# Reading a minibinder interface through its substitutions

The target is a DUF695 domain-containing protein from Kurthia.

Target sequence: MGYVTYLGINFPVDDLTIAKDFNFHLNSEHTDRLALTTVQNEFLHTKYVYAIQLPGELDDLNPQAKIESPIDYELARESLALLILLLRNNLHANDFAAVYFCWFGDEEEKLLGAAEIDLLSSQIPEIHTEERFLIRFNK

Starting binder sequence: MSNGKPVEEMNLEELMMEYLRVFGEALRLAMKLNYVSPAVEKGFNFISVMKDGKASPEDIREMRKRLLELIEEYKERLK

Computed backbone of the complex, before any changes:
Amino acid sequence: MGYVTYLGINFPVDDLTIAKDFNFHLNSEHTDRLALTTVQNEFLHTKYVYAIQLPGELDDLNPQAKIESPIDYELARESLALLILLLRNNLHANDFAAVYFCWFGDEEEKLLGAAEIDLLSSQIPEIHTEERFLIRFNK
Amino acid sequence: MSNGKPVEEMNLEELMMEYLRVFGEALRLAMKLNYVSPAVEKGFNFISVMKDGKASPEDIREMRKRLLELIEEYKERLK
């Protein structure tokens, strides 16, 4: 798919030691500085913003994908769980992180949906995502 | 195996779904333990091998077996 996922955090990504171990990939930052700035200022509101690649596409977290593409849905669920675990282990108390995902080139378009996730929950939350979607993670 | 289809009878798509279900359980326990072991890392990285069509049915069954053993270890730690 042509989706881009942006991660917003308030500390440098170099402090995310377990990201290397989970095939958690940073995309090149030099080719899309305007997009990063736009997403940072409009949606994420974090000190640092990175384009990332997850094994599952988070836009697949929806009932239609669960029926039509169940492997893709499960990958998205497990990618979300790994992201929660990564952030839980790295954020300070009372901090937050966020992800925003959209089609490549839609970074300046209107947000279509948002959700909040409590990082201290022991359960993987049931959320329904779609394109141009923001998820905020609170600790 | 007492209920449902035995893993030996599953086709490749069924095996991939079964693997992801077992891996999801291992992740839920890892979240309760707040701990990520090398076994969870290996289990996650194997997903890419499956998606690329590079895993045989026997590879998937073996990795699933390792995850089931990990799940039992995690359950014991949570006691």

Nothing here has been measured in the laboratory: all structures and effects on binding are computed predictions.

## 1. F23V

The starting binder is the initial template, on which candidates are built and against which they are judged. F23V shrinks a residue in its first helix that rests against target E78.

The calculation disfavors this candidate and cannot place it reliably on the target. Valine probably fails to fill the space occupied by the aromatic ring.

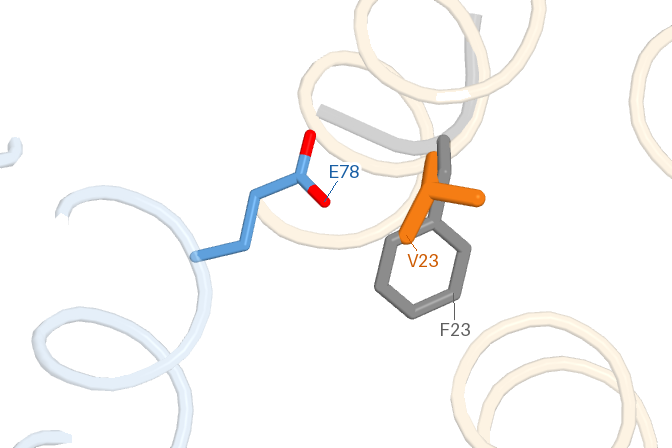
F23V beside target E78, overlaid on the template's pose, with the old side chain gray, the new one orange and the target residue blue. Throughout, dashed lines are the polar contacts of just the one model drawn; the text follows the consensus of the predictions, so the two can differ.

## 2. M17E

Binder M17, in the first helix, lies against target P70 and I71. M17E replaces it with an acid.

The calculation has no clear preference, so the template stays. E17 makes no lasting target contact, and the binder adopts a different pose. The methionine's contacts may be dispensable, though the shift complicates that reading.

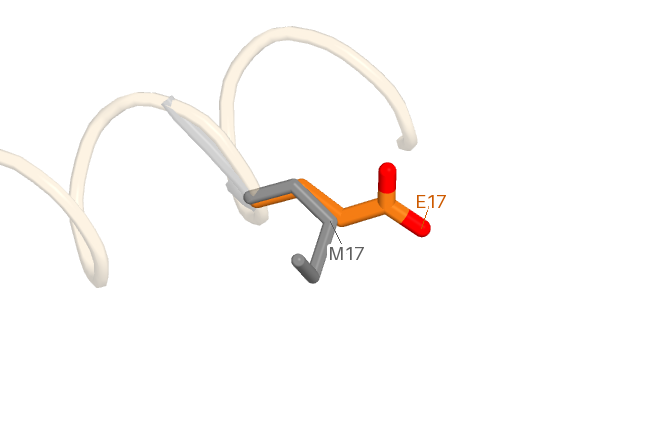
M17E, with the old binder overlaid on the new pose and no target residue near enough to draw.

## 3. V40Y

In the binder's second helix, V40 touches target F22. V40Y introduces a large aromatic side chain there.

This substitution is disfavored. No dependable pose emerges, but one plausible explanation is that tyrosine needs more room than the site offers.

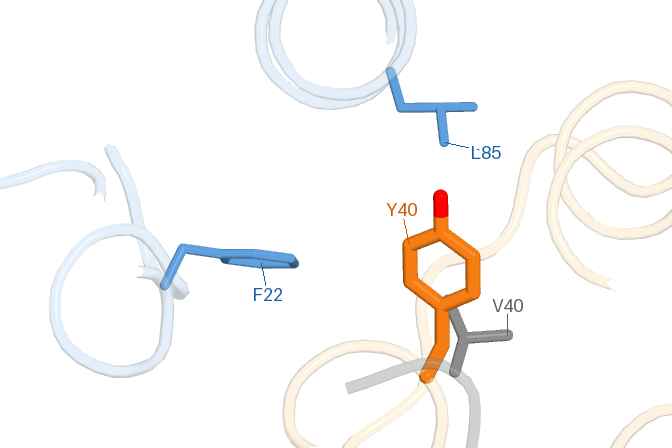
V40Y with target F22 and L85.

## 4. L20P

L20P puts proline in the binder's first helix, replacing a leucine nestled among target I71, E74, L75 and E78.

The calculation strongly disfavors it, and the binder's placement becomes uncertain. Proline lacks the backbone hydrogen needed for a helical hydrogen bond, so it likely distorts the helix as well as removing leucine's packing.

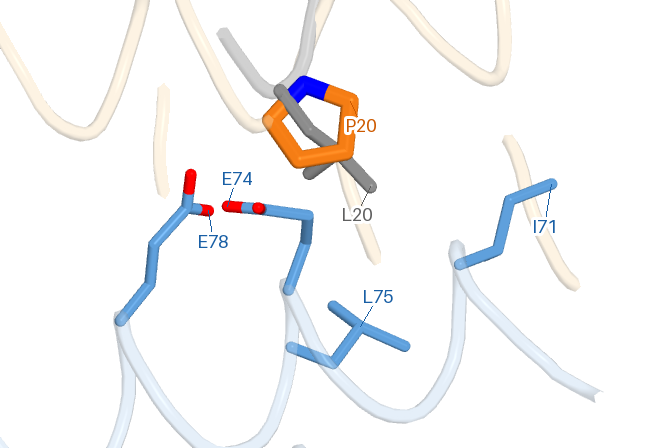
L20P overlaid on the template's pose, with target I71, E74, L75 and E78.

## 5. E13L, F23H and F44R

In the binder's first helix, E13L changes a residue that grazes target I71, and F23H changes the ring beside target E78. In the second, F44R replaces a ring contacting target F22, P55 and L82.

Together they are disfavored, with no trustworthy pose. Placing arginine's charge among nonpolar residues could be costly, as could making position 23 more polar, but the effects cannot be separated.

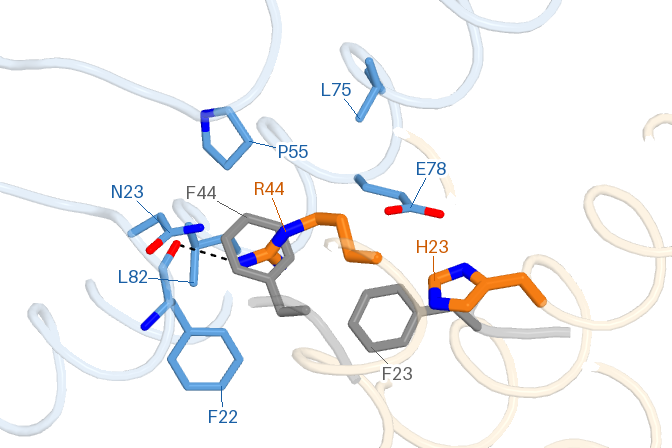
F44R and F23H with target F22, N23, P55, L75, E78 and L82.

## 6. M31F, V36L and I47M

M31F alters a first-helix residue that touches target L85 and I124 and has a backbone hydrogen bond to target R88. V36L enlarges a loop residue against target F22 and L85, while I47M changes a second-helix contact with target L75.

The calculation disfavors the combination and leaves its contacts unresolved. Extra bulk at binder positions 31 and 36 might crowd target L85, though no single substitution can be blamed.

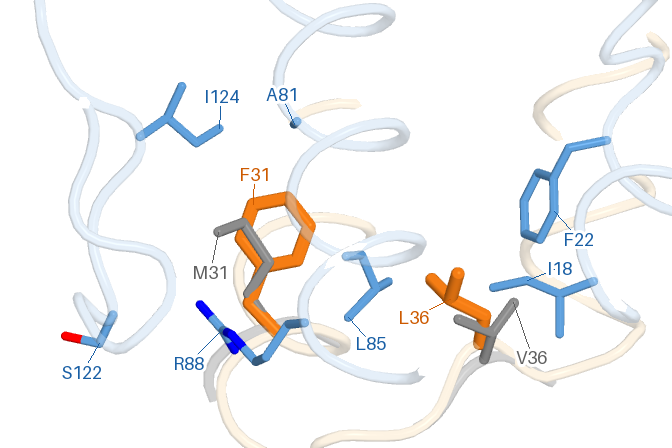
M31F and V36L overlaid on the template's pose, near target residues including F22, L85, R88 and I124.

## 7. E13R, L20M and F44I

E13R reverses a binder charge at the fringe of target I71. L20M changes the leucine against target I71, E74, L75 and E78, and F44I removes the ring against target F22, P55 and L82.

This candidate is disfavored and cannot be positioned with confidence. Isoleucine is nonpolar but may be a poor stand-in for a broad ring; either accompanying substitution could also be responsible.

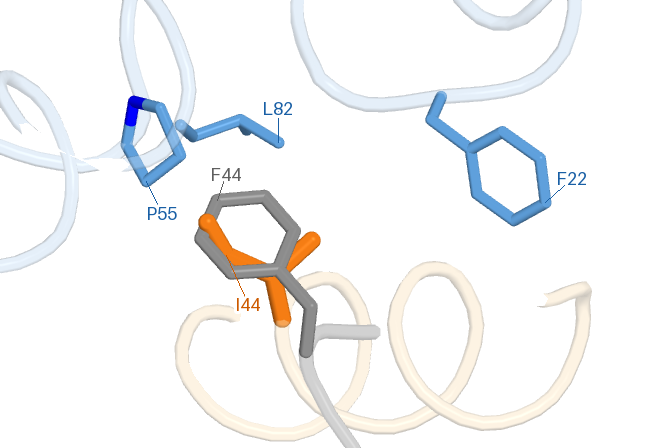
F44I with target F22, P55 and L82.

## 8. E41H

Binder E41, in the second helix, sits against target D21, bringing like charges together. E41H substitutes a mostly uncharged ring.

The calculation is indifferent, and the template is kept. H41 still touches target D21, suggesting that removing the repulsion is not enough by itself.

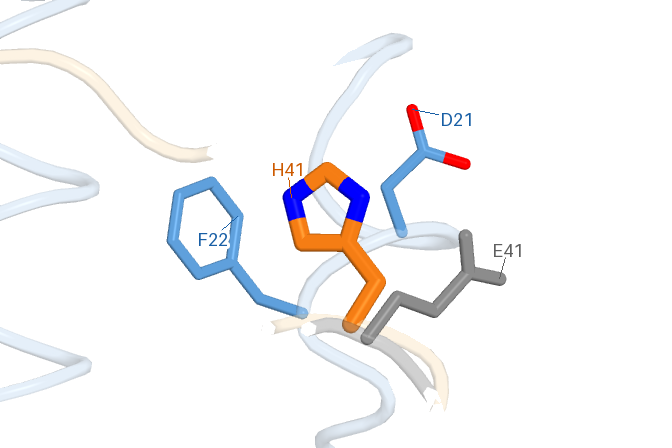
E41H with target D21 and F22.

## 9. M17V, L27W and F44V

M17V shortens the binder residue against target P70 and I71. L27W enlarges a first-helix residue touching target E78, and F44V trims the side chain meeting target F22, P55 and L82.

The set is heavily disfavored by the calculation, and no reliable arrangement is found. Tryptophan may crowd the target helix while the valines leave gaps, but their shares are unknown.

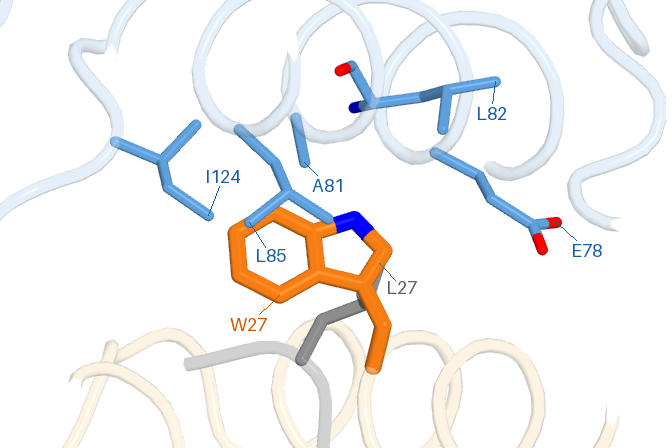
L27W with target E78, A81, L82, L85 and I124.

## 10. N45E

N45E adds a negative charge to the binder's second helix, where asparagine only brushes target D21, F22 and N23.

It is neither favored nor disfavored and is not carried forward. E45 retains just a glancing contact with target D21, so the side chain probably contributes little in this template.

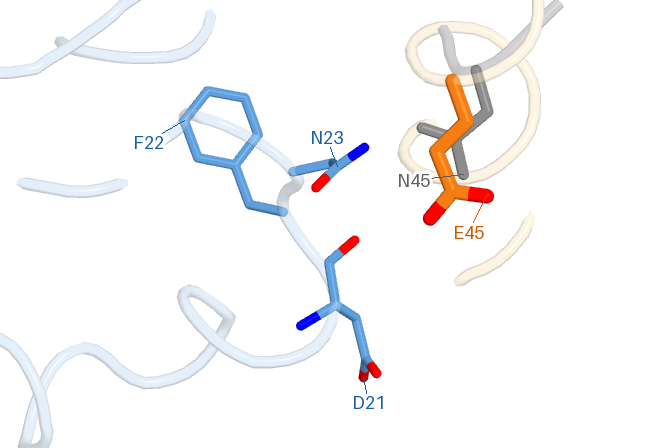
N45E with target D21, F22 and N23.

## 11. V36N

Binder V36 reaches from the loop to target F22 and L85. V36N makes it polar.

The calculation rates the candidate about level with the template, which stays. N36 now touches target I18, and binder F23 gains a contact with target L82. The new packing may offset what is lost.

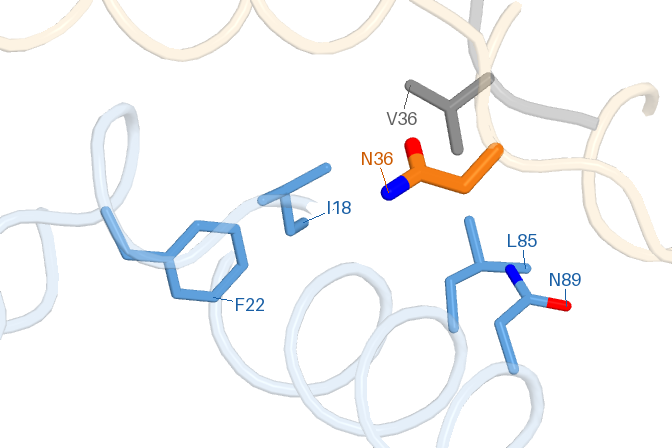
V36N with target I18, F22, L85 and N89.

## 12. V40W

V40W puts tryptophan in place of the binder valine next to target F22.

The calculation disfavors the substitution and yields no convincing pose. Taken with V40Y, this suggests that large, rigid rings fit poorly at position 40, even with an aromatic neighbor on the target.

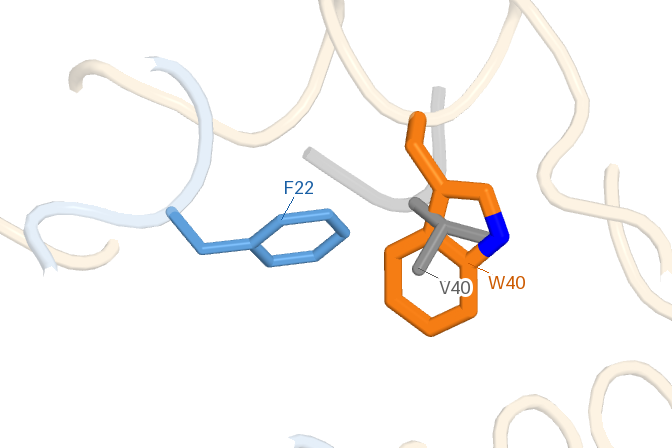
V40W overlaid on the template's pose, beside target F22.

## 13. L20V

L20V shortens the first-helix leucine that contacts target I71, E74, L75 and E78, keeping it nonpolar.

This candidate is strongly favored by the calculation and becomes the template. V20 keeps target I71, E74 and L75 but no longer reaches E78. Binder L27 gains target A81, binder V36 trades target F22 for L86, and binder E41 forms a hydrogen bond to target T17. Binder M17 loses target P70, and binder M31 loses its backbone hydrogen bond to target R88.

Valine usually suits helices less well than leucine, so the benefit likely comes from fit: a shorter side chain may let the whole binder settle differently.

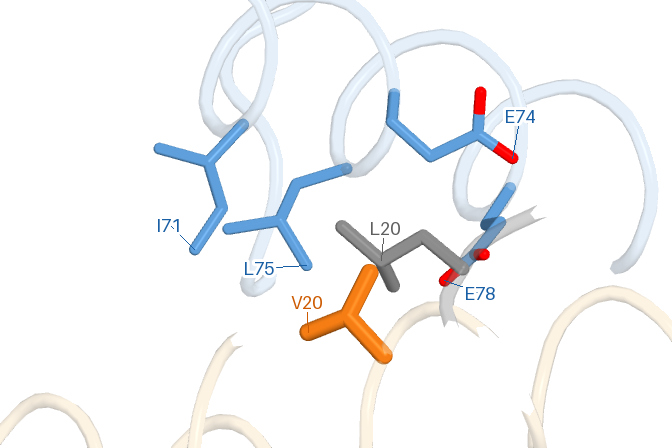
L20V with target I71, E74, L75 and E78.

## 14. S37T

S37T adds a methyl group to a binder loop residue that has no persistent contact with the target.

The calculation disfavors it by a wide margin. T37 makes no stable target contact either, yet binder M16, M17 and M31 gain target I71, P70 and I84, respectively. Binder L27 and V36 lose target L82 and L86, and the hydrogen bond from binder E41 to target T17 disappears. Direct contacts do not explain the result; threonine's branching may reshape the loop and shift the helices.

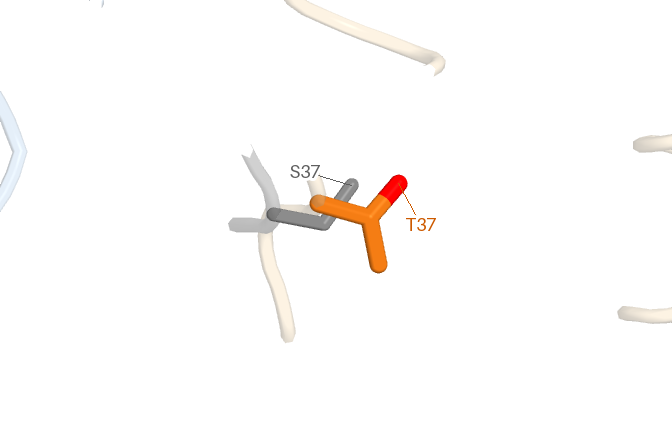
S37T, with no target residue close enough to show.

## 15. M31Q, F44R and S48M

M31Q makes the binder's contact with target L85 and I124 polar. F44R replaces a residue that touches target N23, P55, S79 and L82 and has a backbone hydrogen bond to N23. S48M removes a second-helix serine that also hydrogen-bonds to target N23.

The combination is strongly disfavored, leaving no credible pose. Both candidates containing F44R fare poorly, consistent with a need for nonpolar packing there, although neither isolates it.

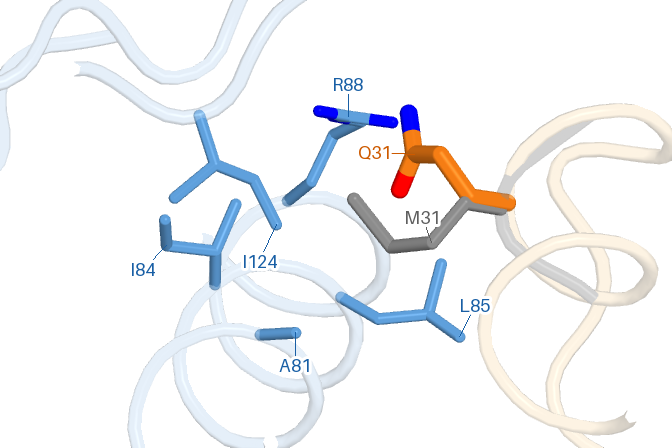
M31Q overlaid on the template's pose, with target A81, I84, L85, R88 and I124.

## 16. Y35I, V40L and E41L

Y35I changes a binder loop residue that skims target L85 and N89. V40L lengthens a side chain that now only grazes target L82, and E41L removes the acid hydrogen-bonded to target T17.

The calculation favors this candidate, and all three substitutions enter the template. I35 remains peripheral and L40 lightly touches target L82 and L85, whereas L41 lies against target I18, D21 and L82. Binder V36 gains target I18 and N89. Binder N45 gains a hydrogen bond to the backbone of target D21 but loses target F22, and binder F44 stops packing against target N23.

Leucine at 41 may supply nonpolar packing that histidine does not, but the credit belongs to the group.

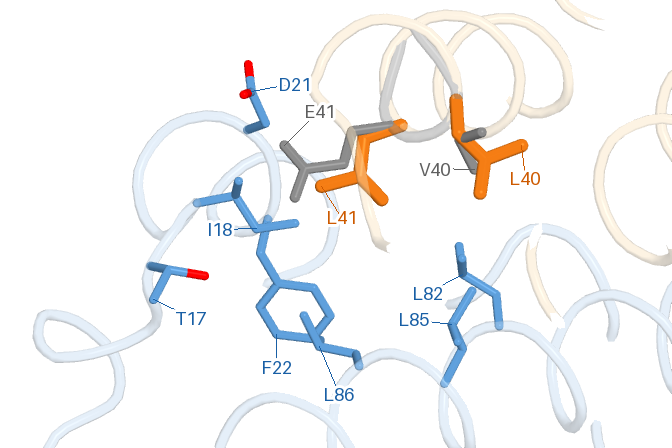
E41L and V40L with target T17, I18, D21, F22, L82, L85 and L86.

## 17. I47M

Binder I47 now contacts target P55 and L75. I47M exchanges its branched side chain for a longer, flexible one.

Favored by the calculation, the substitution joins the template. M47 keeps the same partners, while binder M16 gains target I71 and binder M17 regains target P70. Target E78 loses its contact with binder L27 and its hydrogen bond with the backbone of binder G24.

Methionine may adapt more easily to this surface. Its presence in disfavored candidate 6 shows that a substitution cannot be judged from a combination on a different template.

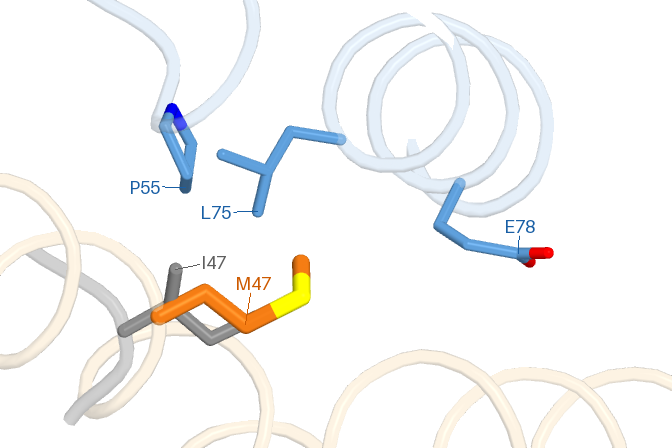
I47M with target P55, L75 and E78.

## 18. M31L

M31L places leucine where the binder's first helix meets target L85 and I124.

The calculation sees little difference, so the template keeps methionine. L31 holds the same partners, although binder N45 loses its packing against target N23 and its hydrogen bond to that residue's backbone. Either medium-sized nonpolar side chain appears adequate at position 31.

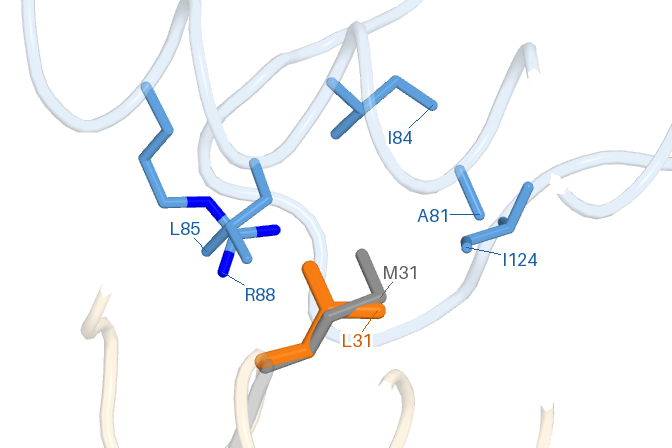
M31L with target A81, I84, L85, R88 and I124.

## The resulting design

Candidate 17 is the best overall, carrying L20V, Y35I, V40L, E41L and I47M. The calculation strongly favors it over the starting binder and predicts its interface with confidence.

Final binder sequence: MSNGKPVEEMNLEELMMEYVRVFGEALRLAMKLNIVSPALLKGFNFMSVMKDGKASPEDIREMRKRLLELIEEYKERLK

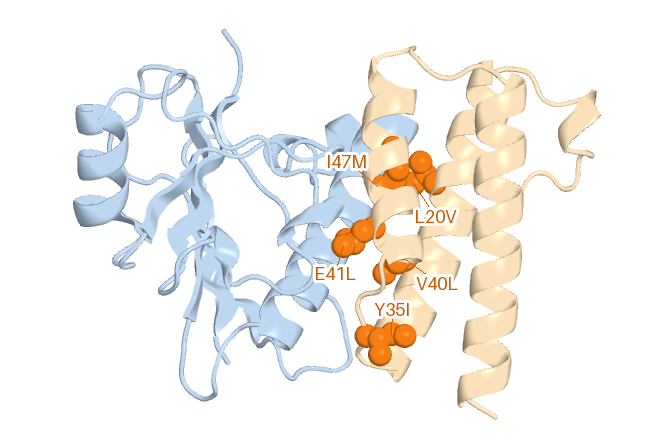
The final complex, with the target pale blue, the binder pale orange and side chains that differ from the start as orange spheres.

## What this target wants from a binder

The predictions favor a largely nonpolar binder face with carefully sized side chains. On the first helix, the clearest preference is for compact V20 against target E74 and L75. Binder F23, beside target E78, does better as a phenyl ring than as valine. Binder L27 covers target A81 and L82, and methionine or leucine at 31 covers target L85 and I124.

On the second helix, the favored design keeps aromatic F44 against target F22, P55, S79 and L82, though every replacement of it comes with other substitutions. Flexible M47 suits target P55 and L75. Leucines at binder positions 40 and 41, near target L82, are favored jointly with I35 in the loop, whose neighbor V36 meets target I18, L85, L86 and N89.

Polar contacts complete the modelled interface, although their individual value is not established. Binder R28 forms a salt bridge with target E78 while lying near the like-charged R77, and binder N34 hydrogen-bonds to target N89. Binder N45 bonds to the target backbone at D21 and N23, and binder K51 does so at P55.

The predictions argue against proline at binder position 20, large aromatics at 40 and threonine in place of S37, even though that serine has no steady target partner. More tentatively, they discourage arginine or smaller side chains at 44 and added bulk at 27 or 31.